The target was a NET domain-containing protein, possibly just one domain of it. Its site was a largely helical surface where acidic side chains bordered a hydrophobic patch.

Target sequence: MKKSTTIEQEKKKSTGSGSKETGRGQKRTADDAISAIDRLADASLSIAEAKKTVAQQNEAYSVKSCMAILNSMSNLDPKEKLKAVKAFTDGDKRAIFIEMDDETRKLWILDP

Starting binder, a nanobody: EVQLVESGGGLVQAGGSLRLSCVASGIISDLNSMAWYRQPPGNERDWVATIVRDRPAYADSVKGRFTVSRDNAKNTLYLQMNSLEPEDTATYYCWDQRRKIWGQGTLVTVSS

The two are predicted to dock like this:
């Protein structure tokens, strides 16, 4: 159904497709970053699903678990979140991320 | 009862090496999720390295110089520290990430 969300789906384009209008230029930039994060999160979940069929899946270190923690971290800017999501394609990095506390996670995701 | 005991600290000249050990006992029966932190004199405790099973991660300031490892048969966590710099001077602590237990610390002093 929602394959065609703004940056998520139909508005895969970065310009012209968005119709979110309130006269706030800053809001557009933040929405673009948020949309990019959502798309990377979906790709990461798809990769985790494929690996589930190849070998036993460790739910403790799943992409879903990592995303839940990442989305709960309120002091992270969108670019830092993107670095983290890219790291989550690697199962060893997911395990490291899950076991850390939030302060260490924030430090580590700058250069995972 | 002390459950994590660090040893191997001491005075060493810049460029030298030390290996720290952290021996676990009591309720700590495995070292599958462990970390090293350090507290420089007059400063906050900083993350150094984490190991989750066989997956290490390091702070940028120590990458390439420090190696974390463990020997579960001996219930011992190690930190091999090479190419030591005066800025590495600190009290080093092992940390059990899952049980939330700190060791007592071992002092490392690196002289110029």

All structures and binding outcomes here came from computation, not experiment. Residues were numbered sequentially along each chain, without an antibody numbering scheme.

At the start, the binder's CDR2 loop lay against target D92, A95, I96 and E99, while CDR1 and CDR3 converged on E99. In the binder's framework, W47 rested on target M100, T104 and W108. Each variant was compared with the baseline, the best design up to that point.

The first edit was R to Y at position 55 in CDR2, where arginine touched target A95 and I96 and formed a salt bridge with D92. Per the model, binding moved upward, and this variant became the baseline. The tyrosine lay against target D92, K93 and I96, suggesting that a broad, less polar surface was worth more here than the salt bridge.

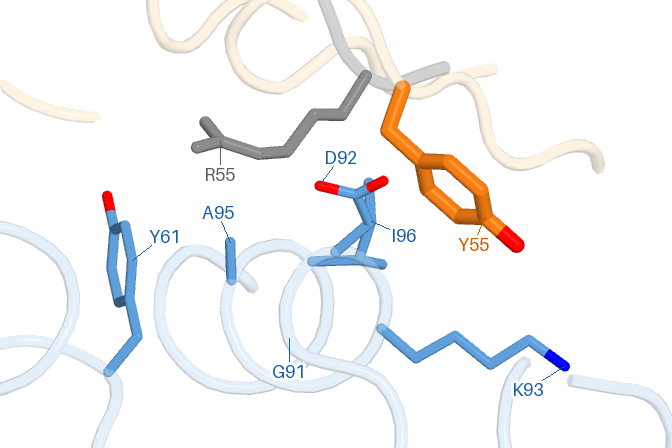
R to Y at position 55, with the old side chain gray, the new one orange and target residues, including D92, K93 and I96, blue. These views use one predicted model apiece and draw its polar contacts as dashes; the discussion ignores those that don't recur across predictions.

Next, Y to D at position 55 replaced that ring beside target D92, K93 and I96. After this edit, the binder was predicted to bind far more loosely. It could not be placed reliably, perhaps because aspartate faced the like charge of target D92 and offered I96 little cover.

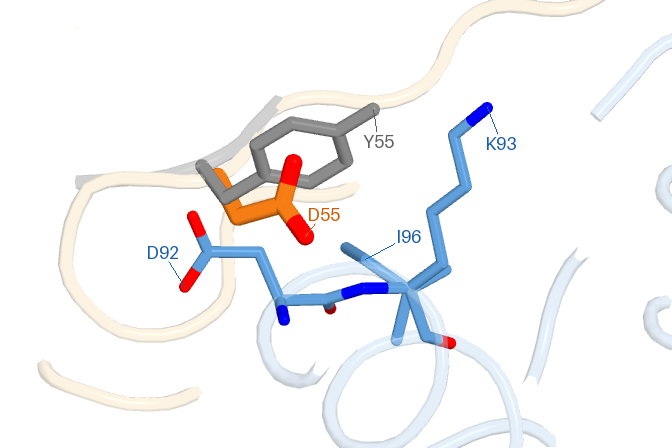
Y to D at position 55, overlaid on the earlier pose near target D92, K93 and I96.

R to G at position 53 removed a CDR2 side chain that leaned on target Y61 and paired with D92. The modelled binder then held the target much more weakly. No dependable pose emerged; lost charge and a more flexible loop were both plausible causes.

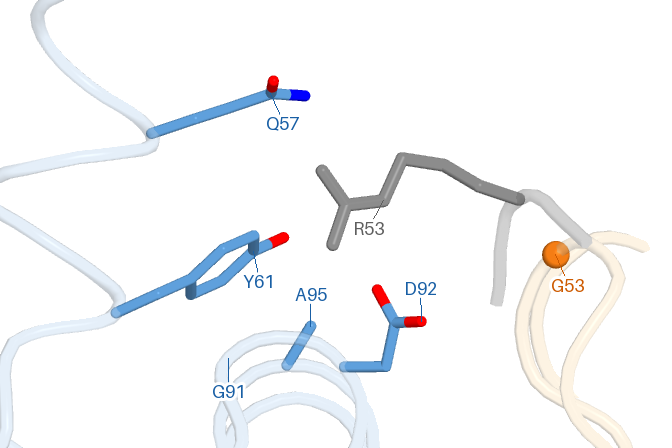
R to G at position 53, near target Y61, D92 and A95.

T to A at position 50 shortened a CDR2 residue that only grazed target I96 and M100. The model suggested that this greatly hindered recognition of the target. The binder's placement became uncertain, which such faint original contacts did not explain.

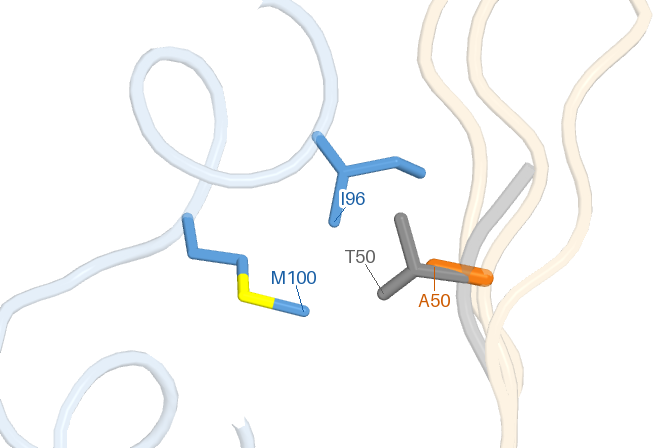
T to A at position 50, overlaid on the earlier pose near target I96 and M100.

Q to Y at position 97 enlarged a CDR3 residue that brushed target E99 and M100. With this edit, the target was expected to find the binder a far looser partner. Tyrosine pressed on both residues, but binder S33 lost its hydrogen bond to target E99, and binder R98 its packing there. The ring seemingly gained contact at its neighbors' expense.

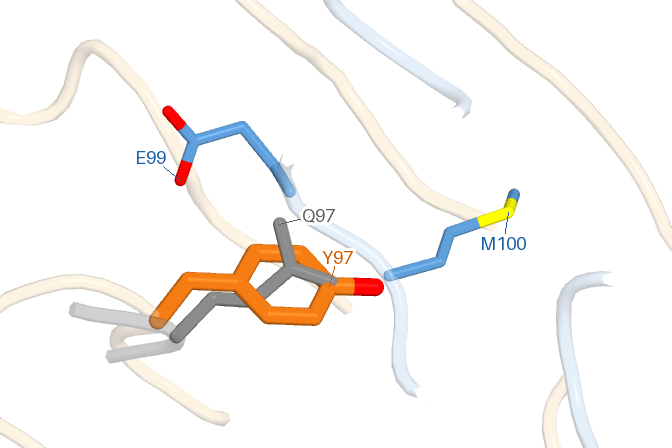
Q to Y at position 97, beside target E99 and M100.

A to L at position 57 added bulk where CDR2 met target I96. Computed binding moved sharply downward from the baseline. No trustworthy pose remained, possibly because a space suited to a methyl group could not hold leucine.

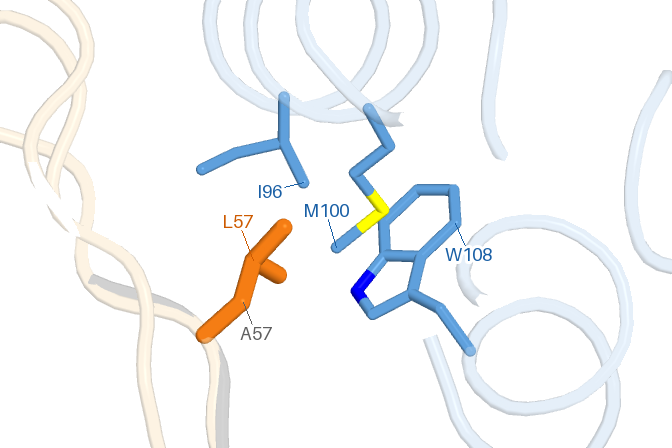
A to L at position 57, overlaid on the earlier pose near target I96, M100 and W108.

Y to N at position 55 exchanged the ring touching target D92, K93 and I96 for a small amide. Afterward, the binder was predicted to bind much more loosely, with no settled placement. Since asparagine is neutral, repulsion was probably not aspartate's only problem: both lacked hydrophobic bulk.

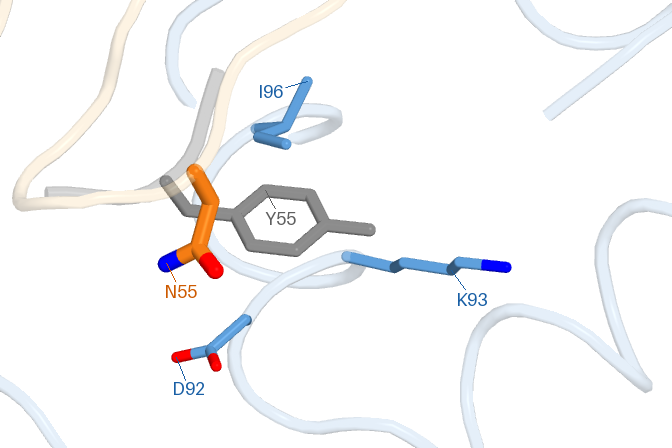
Y to N at position 55, beside target D92, K93 and I96.

Y to I at position 55 swapped the same ring, on target D92, K93 and I96, for a branched hydrocarbon. Following this edit, the modelled binder bound more strongly, and the variant became the baseline. Isoleucine kept the contacts with target D92 and I96 but left K93. A compact nonpolar fit against I96 apparently mattered more than aromatic reach.

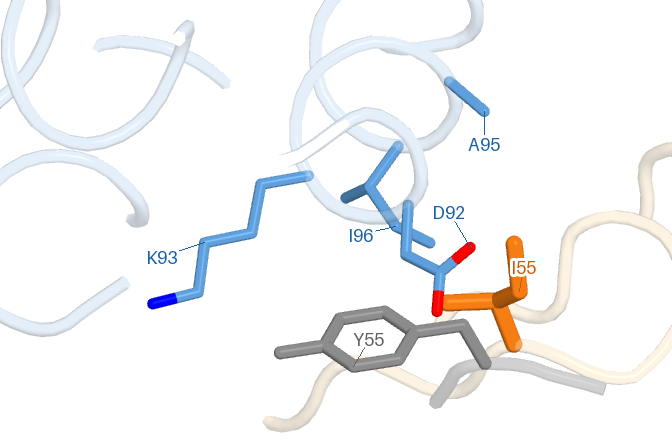
Y to I at position 55, beside target D92, K93, A95 and I96.

S to Y at position 33 altered a CDR1 residue that nestled against target E99 and hydrogen-bonded to it. According to the model, recognition was severely hindered. There was no reliable pose; tyrosine kept a hydroxyl, but probably held it too far out to replace serine's.

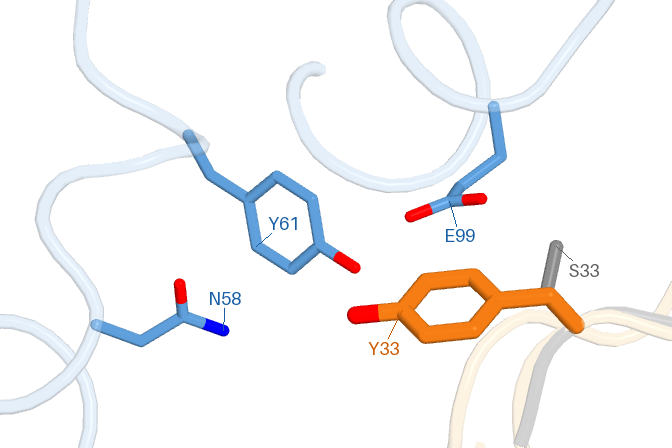
S to Y at position 33, overlaid on the earlier pose near target N58, Y61 and E99.

R to L at position 98 replaced a CDR3 arginine that hydrogen-bonded to target Y61 and lay along E99 in a salt bridge. The edit made the binder a much looser predicted partner, without a clear placement. The likely reason was that leucine could supply neither polar interaction.

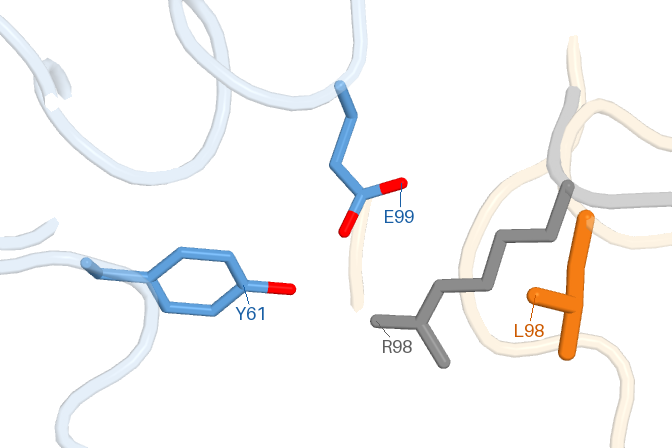
R to L at position 98, overlaid on the earlier pose near target Y61 and E99.

R to N at position 53 changed an arginine that, in this baseline, only skimmed target Y61. Per the model, binding fell steeply. The pose became uncertain, and so light a contact could hardly account for that. Like glycine, however, asparagine removed a positive charge near an acidic surface.

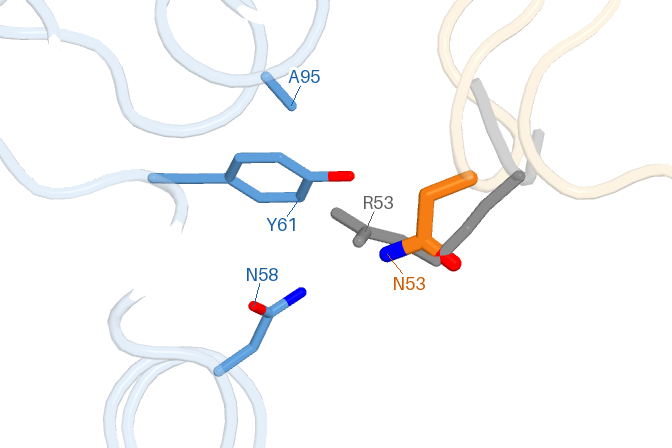
R to N at position 53, overlaid on the earlier pose near target N58, Y61 and A95.

T to M at position 50 lengthened the side chain that grazed target I96 and M100. After the edit, the binder was expected to bind far more loosely. Methionine settled against target E99 and M100, while binder R98 lost its hydrogen bond to Y61 and its packing against E99. Together with the alanine variant, this hinted that threonine's particular size and shape supported the surrounding interface.

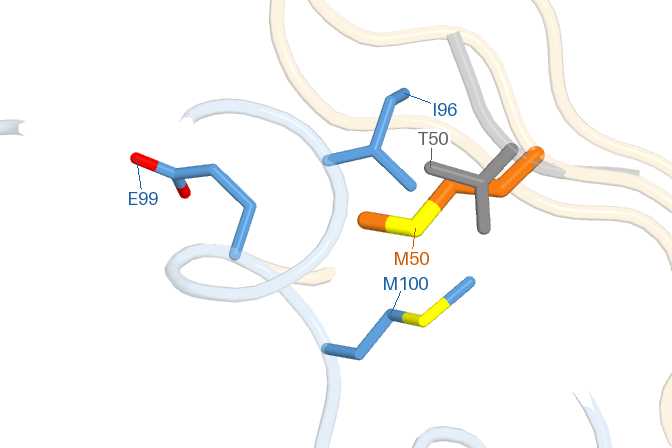
T to M at position 50, beside target I96, E99 and M100.

I to S at position 55 put a small hydroxyl-bearing residue where isoleucine met target D92 and I96. In the computation, this binder bound much more weakly. It found no convincing pose, again suggesting that short polar side chains left target I96 poorly covered.

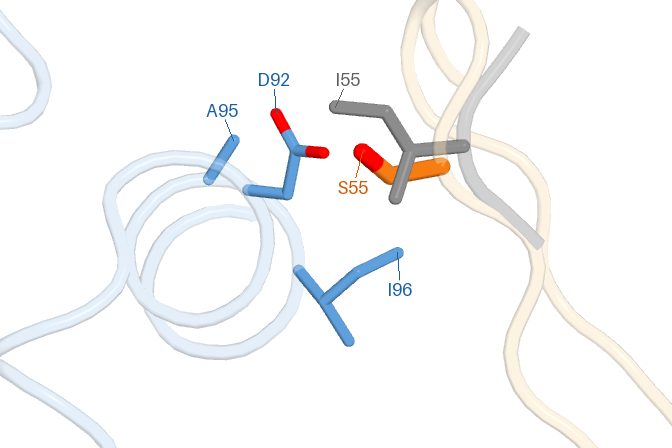
I to S at position 55, overlaid on the earlier pose near target D92, A95 and I96.

R to K at position 53 again replaced the arginine that skimmed target Y61. The model suggested that recognition was essentially unaffected, and the baseline kept arginine. Lysine made no consistent target contact, yet was tolerated where glycine and asparagine were not. A long, positive side chain may have helped through general attraction to the acidic site.

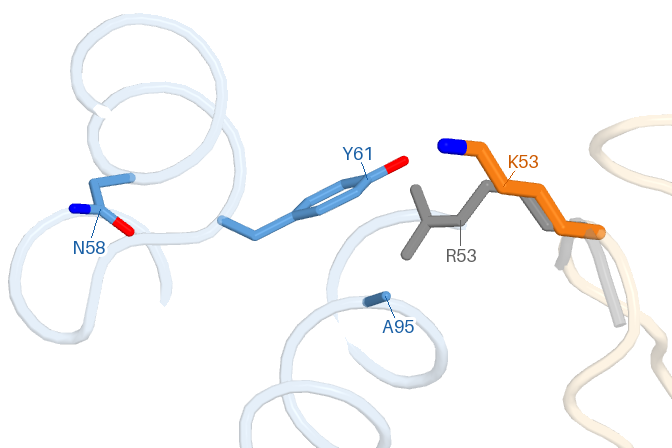
R to K at position 53, near target N58, Y61 and A95.

Q to I at position 97 replaced the glutamine that brushed target E99 and M100. With this edit, the target was predicted to find the binder a far looser partner. Isoleucine made only faint contact with target E99, and binder W47 came away from target W108. As with tyrosine, the cost seemed to arise elsewhere in the interface.

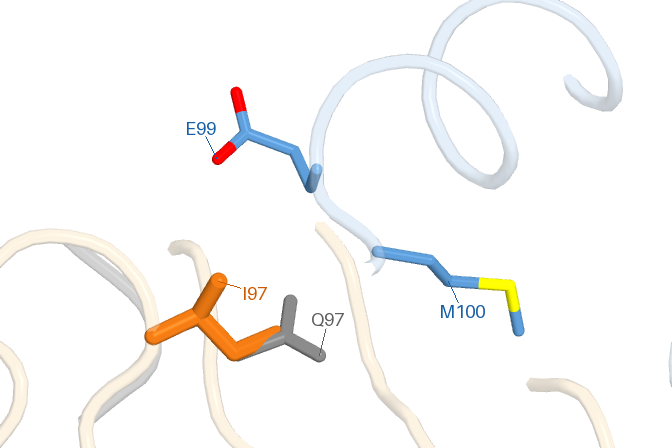
Q to I at position 97, beside target E99 and M100.

R to H at position 98 changed the arginine linking target Y61 and E99. Modelled binding dropped far below the baseline. Histidine touched and hydrogen-bonded to E99, but the salt bridge and the bond to Y61 were gone. Shorter and mostly neutral, it presumably lacked the necessary reach and charge.

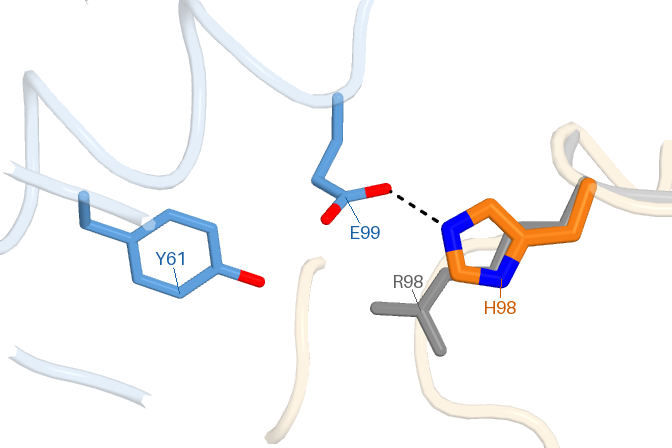
R to H at position 98, beside target Y61 and E99.

I to M at position 55 put an unbranched side chain where isoleucine touched target D92 and I96. Afterward, the binder was predicted to bind more loosely. Methionine kept both contacts, and binder A57 gained one with target W108, so the contacts did not explain the decline. Methionine's flexibility may have made it costlier to hold in place.

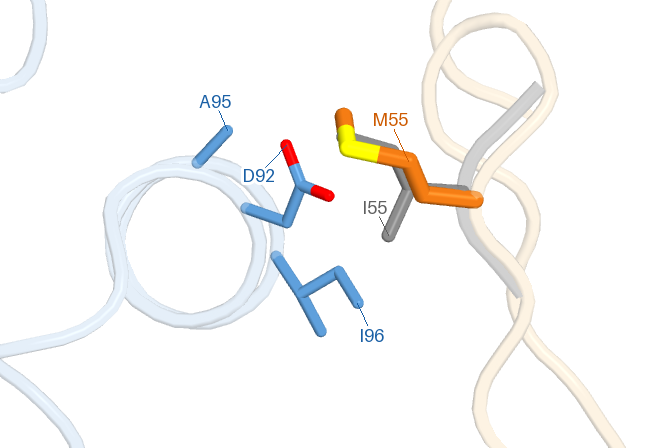
I to M at position 55, beside target D92, A95 and I96.

The best design overall carried one net edit, R to I at position 55, reached by way of tyrosine. Its predicted binding was far better than the start's, with moderate confidence in the modelled interface.

Final sequence: EVQLVESGGGLVQAGGSLRLSCVASGIISDLNSMAWYRQPPGNERDWVATIVRDIPAYADSVKGRFTVSRDNAKNTLYLQMNSLEPEDTATYYCWDQRRKIWGQGTLVTVSS

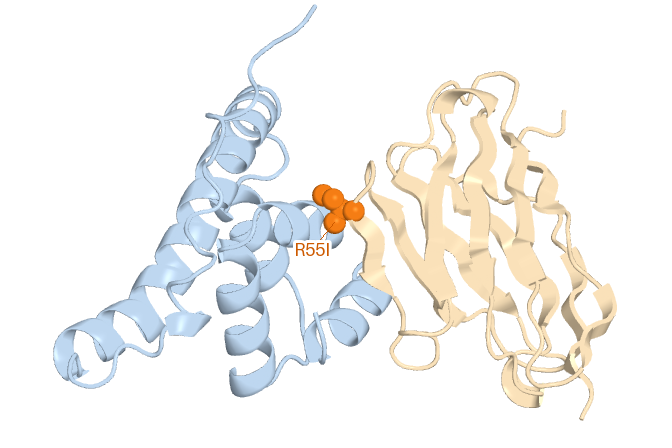
The whole final complex, with the target pale blue, the binder pale orange and the edited side chain, I55, as orange spheres.

The predictions favored a branched hydrophobic side chain at binder position 55, against target D92 and I96. Tyrosine and methionine did less well there, and short polar residues did far worse. Around target E99, they favored a small hydrogen-bonding serine at binder position 33 and an arginine at 98 that also reached target Y61. Binder position 53 suited a long, positive side chain, either arginine or lysine.

Other contacts persisted but were never tested by an edit: binder W47 on target M100, T104 and W108 (and, in the final design, L107), binder V52 on target A95, I96 and E99, binder Y37 hydrogen-bonded to target T104, and binder K63 paired with target D111. The predictions argued against removing positive charge at binder positions 53 or 98, adding bulk at 33 or 57, and treating lightly touching residues such as T50 and Q97 as free to change.